# Designing a nanobody against a Streptomyces STAS domain-containing protein

The target, a STAS domain-containing protein from Streptomyces: MLSDSRAVVRVHEEAGVFVVMVSGEVDADDRDLLHAAWDEADEVRLPVTAVDLSAVTFADSTILDVLLGAQDRHHRDGRAFILTGPLANRVHSLFAVTGTLAYFTFAASVQRVIDQTDPGA

The starting nanobody, numbered sequentially along its chain: QLQLVETGGGLVKPGGSLRLSCVVSGFNLSTYWMAWVRQAPGKELEWVSDILASEGLIYYADSVKGRFTISTDNAKNTLYLQMSSLKPEDTAVYYCARVANEDGKGRIYWGQGTQVTVSS

Folding the sequences together gives this model.
Amino acid sequence: MLSDSRAVVRVHEEAGVFVVMVSGEVDADDRDLLHAAWDEADEVRLPVTAVDLSAVTFADSTILDVLLGAQDRHHRDGRAFILTGPLANRVHSLFAVTGTLAYFTFAASVQRVIDQTDPGA
Amino acid sequence: QLQLVETGGGLVKPGGSLRLSCVVSGFNLSTYWMAWVRQAPGKELEWVSDILASEGLIYYADSVKGRFTISTDNAKNTLYLQMSSLKPEDTAVYYCARVANEDGKGRIYWGQGTQVTVSS
């Protein structure tokens, strides 16, 4: 049986937010999975995309490159691109030690993004 | 203008404690990633801990986890690093940093640093 460590990318819409859920170990082999998610986000064209990284257990520098590209695509369209945690410590460390925390917008959870986008009630 | 000023460094024996402070001005620290980064003599910069207070997110490098505590006091616009169980390898200049995204470009604003020396 193959390892449960393989990356999985799932997408759905929730309360006007396009949610991309990423789980498992992310490396260069997963570029196409992630690019397909960005393409779907562009087609649905909701004003906010949240990328939920809370189930990612490992990532190499590939994830930084892919996320930067996705953010550029969203920002050129005037759409918000937000990463959500909580992150595994080793995944957060990748952003921190490369100095790339500065390039992204973070929220604690998808629910926090939803609350900030639709502050009803 | 934007400023970050670290204080609280000094000489301490192994096993001792220090609390570092970083008073910031020109911005509200709770909405930015605020970090402690250190540099030992002749070594590269090493990320120590960071906090995004508005989201309740806190992270530590493995080398300090369980010994150091990062926190903020938003009313005083001050970032803290409580250091306990200090070891000689914690000897470094400690910098406070604000990590910001400015129109899609990352920028890190640094303080001047405060020296921590752990020695017998």

All structures and outcomes here come from computational predictions of the binding interface, not from measurements.

1. What does E55F/V99E/N101I/R107F do to the starting design? Binder E55 forms a salt bridge with target R112 and hydrogen bonds with Q116 and the A108 backbone. In CDR3, V99 rests on target L101 and A102, N101 hydrogen-bonds to the target backbone at A102 and Y103, and R107 grazes A102. Prediction: the variant ranks far lower, with no reliable binding arrangement. Phenylalanine cannot supply glutamate's polar bonds, and V99E brings a charge to a nonpolar patch, so either could contribute.

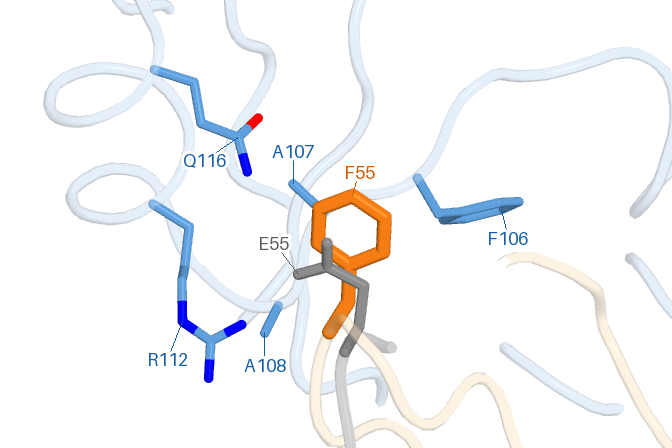
E55F near target A108, R112 and Q116, with the old side chain gray, the new one orange and target residues blue. Throughout, dashed lines are the polar contacts of just the one model drawn; the text counts only contacts that most of the models share.

2. How does Y59I/G104A/G106S/R107S fare? Binder Y59, in CDR2, lies against target L87, N89 and H92 and hydrogen-bonds to the L87 backbone. The other residues, in CDR3, only brush target A102 or Y103. Prediction: this is a far poorer predicted binder, and its placement is uncertain. Losing the tyrosine's ring and hydroxyl is a plausible cause, though replacing glycines could also reshape CDR3.

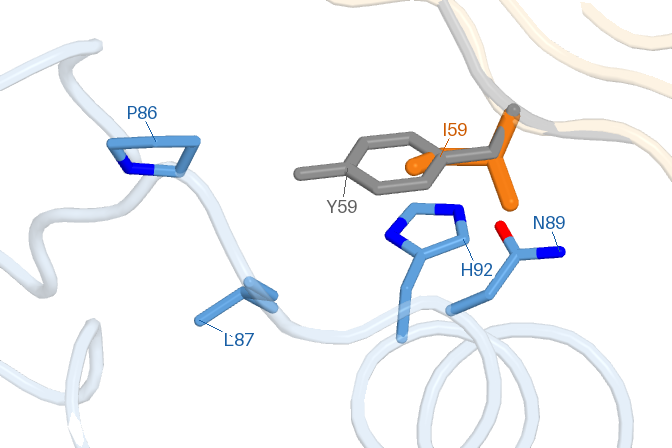
Y59I, overlaid on the earlier design's pose, beside target P86, L87, N89 and H92.

3. What follows from E55K/L57V/N101P/G106K? Binder E55 pairs with target R112, and binder L57 leans on target A108. In CDR3, N101 bonds to the backbone of target A102 and Y103, which binder G106 skims. Prediction: the modelled interaction gets much weaker, and no dependable complex emerges. Lysine would put a positive charge beside target R112, but the effect of that repulsion cannot be separated from the other substitutions.

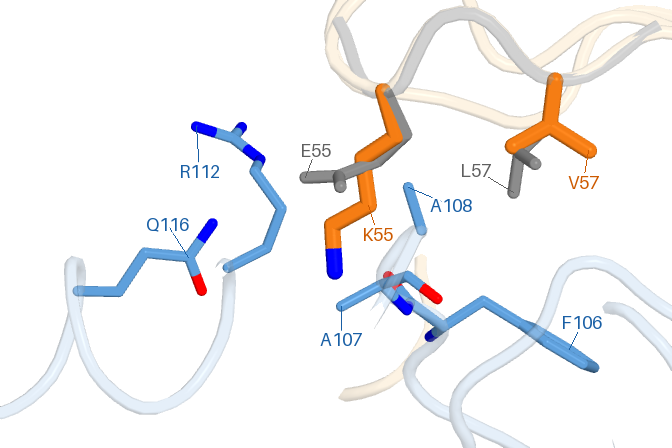
E55K/L57V, overlaid on the earlier design's pose, near target A107, A108, R112 and Q116.

4. Where does S54G/L57I/Y59L/N101P rank? In CDR2, S54 lightly touches target R112, L57 meets target A108, and Y59 covers target L87, N89 and H92. Binder N101 holds the target backbone at A102 and Y103. Prediction: it ranks far below the starting design and cannot be placed with confidence. Leucine, like isoleucine, lacks the ring and hydroxyl of Y59, which makes that substitution a suspect without singling it out.

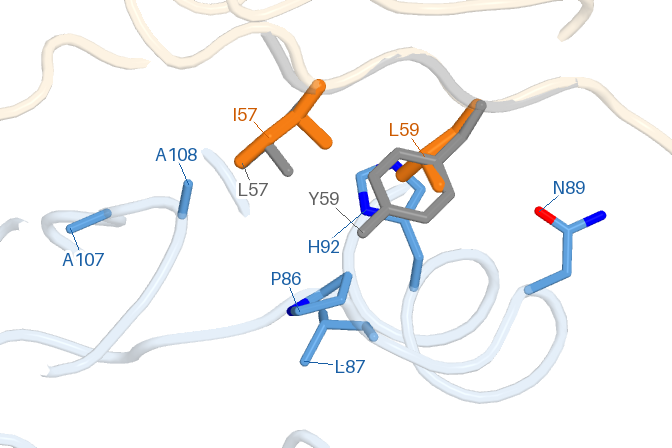
Y59L/L57I, overlaid on the earlier design's pose, with target L87, N89, H92 and A108.

5. What happens with W33Y/S54N/E55P/Y59A? Binder W33, in CDR1, spans target H92, L101 and F106. Binder S54 grazes target R112, E55 forms the salt bridge to it, and Y59 bonds to target L87. Prediction: predicted binding is much weaker, with no convincing pose. Proline removes the charge at 55 and alanine strips away most of the side chain at 59, so several CDR2 contacts probably go together.

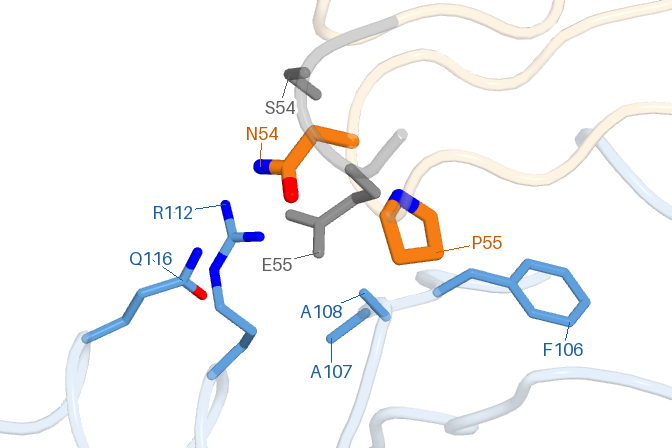
E55P/S54N beside target A107, A108, R112 and Q116.

6. What does E55L do alone? Besides its polar bonds to target R112, Q116 and the A108 backbone, the glutamate sits against target A107 and A108. Prediction: the variant is a much poorer predicted binder, without a trustworthy position on the target. Leucine could offer nonpolar contact to the alanines but cannot pair with arginine, suggesting that the carboxylate is an important part of this interface.

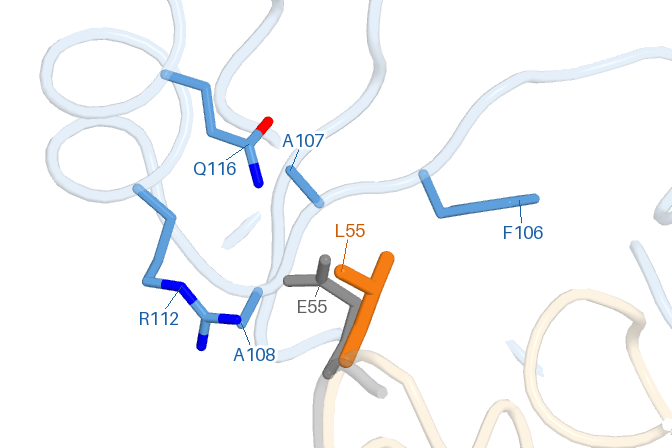
E55L beside target A107, A108, R112 and Q116.

7. How does the design respond to D50S? Binder D50, in CDR2, touches target H92 and hydrogen-bonds to it. Prediction: the modelled interaction becomes far weaker, and the complex is no longer well defined. Serine can also form hydrogen bonds, but it is shorter and neutral, so the histidine probably needs aspartate's reach, its charge or both.

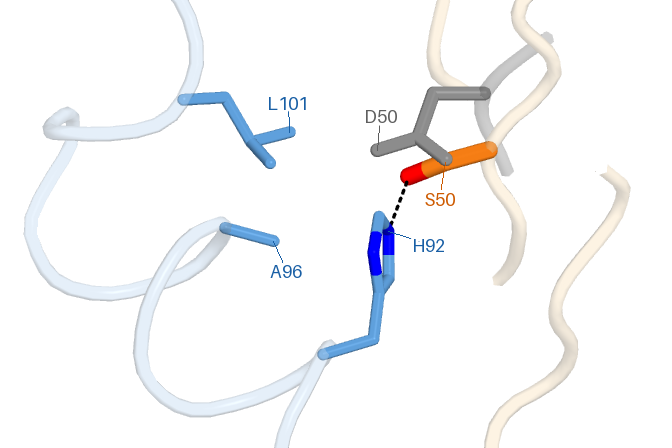
D50S with target H92, A96 and L101.

8. What is the effect of V99Y? The binder's valine, near the start of CDR3, rests on target L101 and A102. Prediction: the variant ranks higher and becomes the working design, so V99Y is carried forward. Tyrosine contacts the same target residues and gains no new partner. Its broad ring may simply cover this nonpolar patch more fully than valine does.

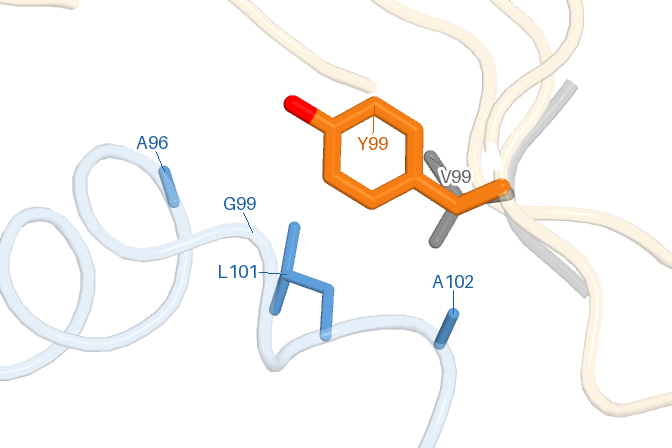
V99Y with target A96, G99, L101 and A102.

9. With Y99 in place, what does L52V change? Binder L52, in CDR2, makes only glancing contact with target F106. Prediction: predicted binding is far weaker than for the working design. Valine has no consistent target contact. Elsewhere, binder W47 loses touch with target S93, and binder N101 loses its hydrogen bond to the target A102 backbone while gaining contact with target Y103. The shorter, beta-branched side chain may shift how the nanobody sits, since the lost glancing contact hardly explains so large a drop.

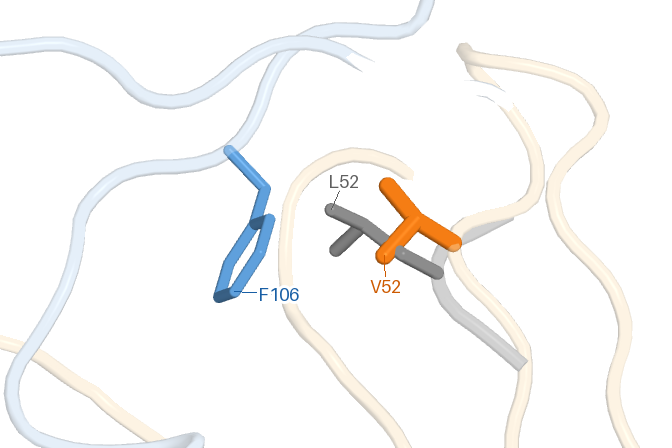
L52V beside target F106.

10. How does E55M/L57G/Y59N/Y99F compare? In the working design, E55 pairs with target R112, L57 touches target A108, Y59 lies on target L87 and H92, and Y99 covers target L101 and A102. Prediction: it ranks much lower, and no reliable pose is found. Removing the charge at 55 echoes E55L, and the other CDR2 substitutions may add to the loss. The result cannot tell us whether Y99 needs its hydroxyl.

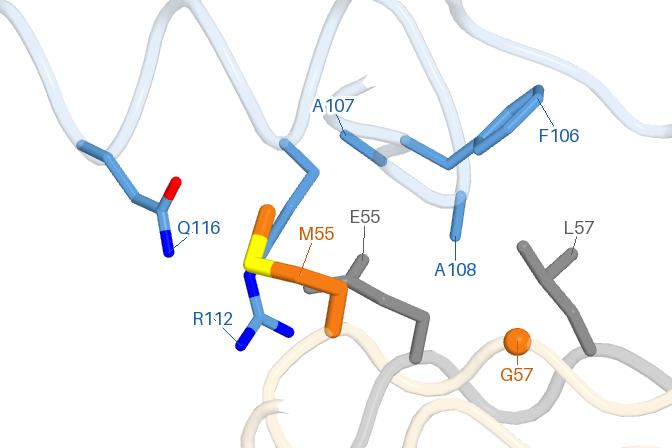
E55M/L57G near target A107, A108, R112 and Q116.

11. What comes of T31I/W33I/N101P/K105M? In CDR1, T31 has no lasting target contact, while W33 meets target H92, L101 and F106. In CDR3, N101 hydrogen-bonds to the backbone of target A102 and Y103, and K105 brushes Y103. Prediction: this is a better predicted binder, and all four substitutions join V99Y in the working design. Binder I33 keeps only target F106, and P101 trades the hydrogen bonds for contact with target F104. Binder I31 and M105 remain peripheral, while L52 now settles against target F106 and binder I108 against target A102. A smaller residue at 33 and a stiffer CDR3 may allow a closer nonpolar fit, though no substitution can be credited alone. N101P also appears in variants 3 and 4, which shows that a poor combination does not rule out each of its members.

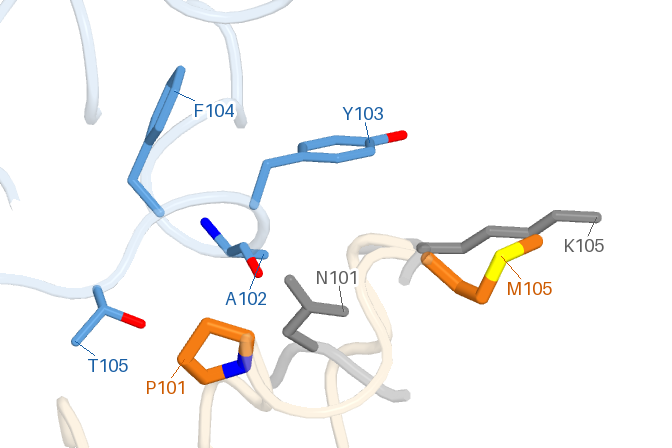
N101P/K105M with target A102, Y103, F104 and T105.

12. What does Y59L do by itself? The binder's tyrosine lies against target L87 and H92 and hydrogen-bonds to the L87 backbone. Prediction: the modelled interaction gets far weaker, leaving the nanobody's position in doubt. This isolates a substitution from variant 4 and suggests that a hydrophobic side chain is not enough here. The site seems to need the ring, the hydroxyl or both.

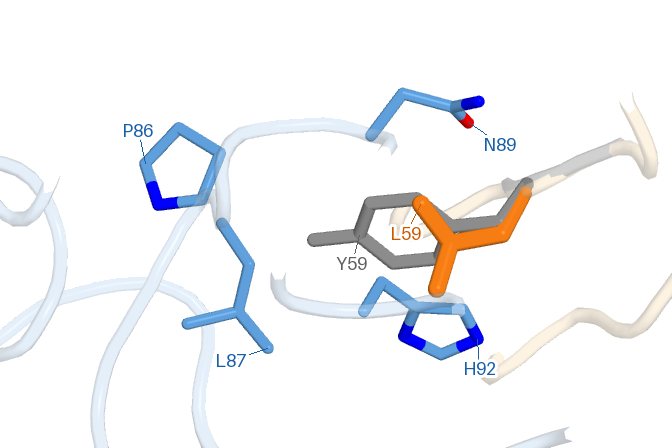
Y59L, overlaid on the earlier design's pose, beside target P86, L87, N89 and H92.

13. How does L52M fare? In the working design, the leucine sits against the ring of target F106. Prediction: the variant ranks lower, so leucine stays. Methionine only skims F106. Its flexible, unbranched chain may fit the space less well, and together with L52V this suggests that shape matters as well as hydrophobicity.

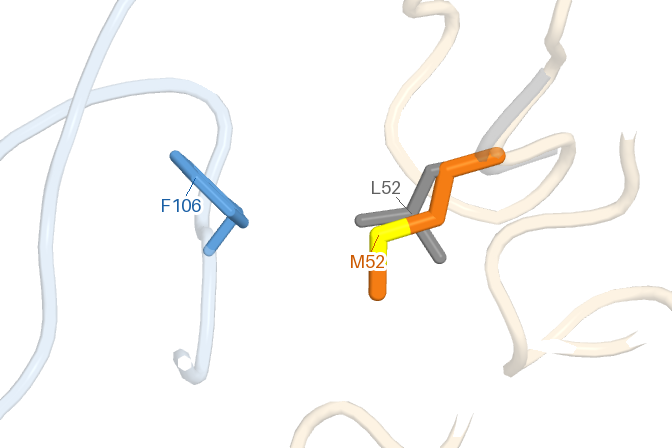
L52M beside target F106.

14. What results from L57H/Y59F/Y99L/G106A? Binder L57 now touches target P86 and A108, and Y59 bonds to the target L87 backbone. In CDR3, Y99 covers target L101 and A102, while G106 grazes target A102 and Y103. Prediction: predicted binding is much weaker, with no credible arrangement of the complex. Phenylalanine keeps the ring at 59 but lacks the hydroxyl, hinting that the hydrogen bond matters. Losing the ring at 99, or either remaining substitution, could also be responsible.

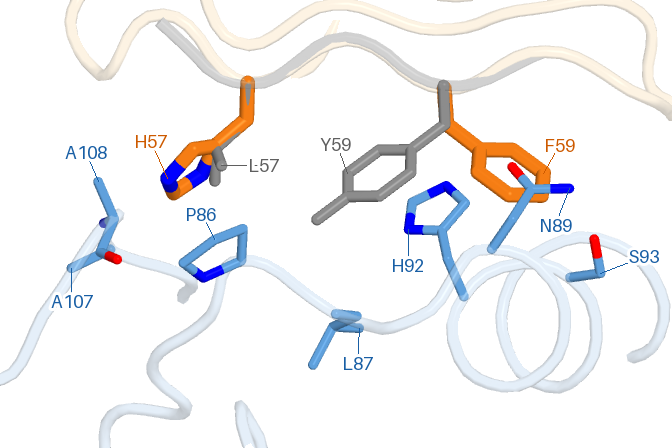
Y59F/L57H, overlaid on the earlier design's pose, with target P86, L87, H92 and A108.

15. What difference does E55D make? The binder's glutamate lies along target A107 and A108, pairs with R112, and hydrogen-bonds to Q116 and the A108 backbone. Prediction: the variant ranks far lower, and the working design keeps E55. Aspartate retains the salt bridge and the A108 interactions but loses target A107 and Q116, while binder L52 loses its packing against target F106. Charge alone appears insufficient, and a side chain one carbon shorter may pull CDR2 out of position to reach the arginine.

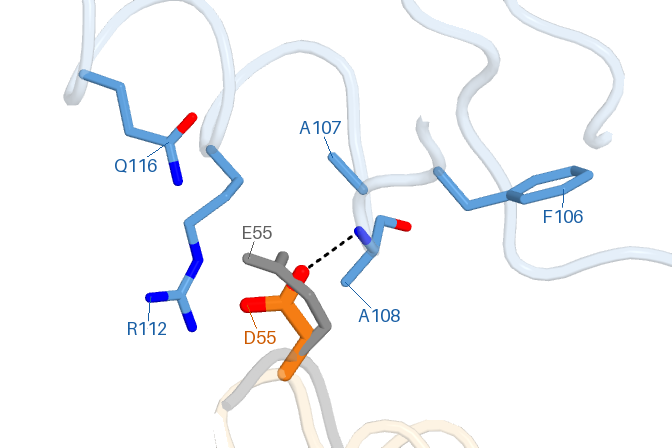
E55D with target F106, A107, A108, R112 and Q116.

The best design overall is variant 11, which carries T31I/W33I/V99Y/N101P/K105M relative to the start. It ranks far higher than the starting nanobody, and its interface is predicted with moderate confidence.

Its sequence: QLQLVETGGGLVKPGGSLRLSCVVSGFNLSIYIMAWVRQAPGKELEWVSDILASEGLIYYADSVKGRFTISTDNAKNTLYLQMSSLKPEDTAVYYCARYAPEDGMGRIYWGQGTQVTVSS

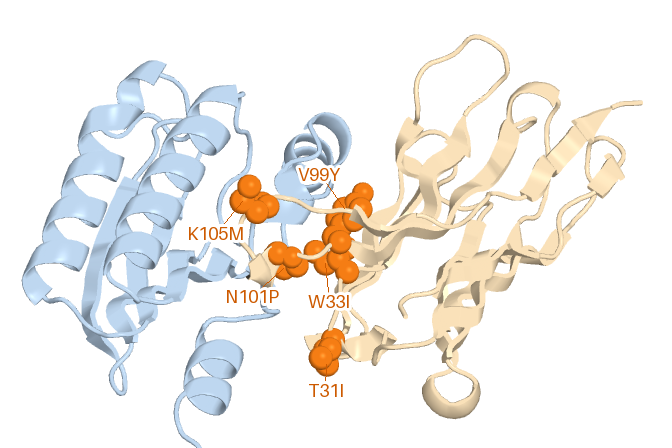
The whole final complex, with the target pale blue, the binder pale orange and the side chains that differ from the start as orange spheres.

For this target, the predictions favor keeping the polar contacts of CDR2. These are aspartate at binder position 50 for target H92, glutamate at 55 for target R112, Q116 and the A108 backbone, and tyrosine at 59 for target L87 and H92. Binder L57 adds contact with target P86 and A108, while framework W47 meets target H92 and A96 and framework D62 hydrogen-bonds to target N89, though none of these three is tested alone.

On the nonpolar surface, the predictions favor leucine at binder position 52 against target F106, and tyrosine over valine at 99 against target L101 and A102. Isoleucine at 33, facing target F106, and proline at 101, facing target F104, are favored as part of a set with I31 and M105.

The substitutions to avoid are those that neutralize or shorten the acids at 50 and 55, replace Y59 with an aliphatic residue, or exchange L52 for valine or methionine. At these positions, even a seemingly conservative substitution can make predicted binding much weaker.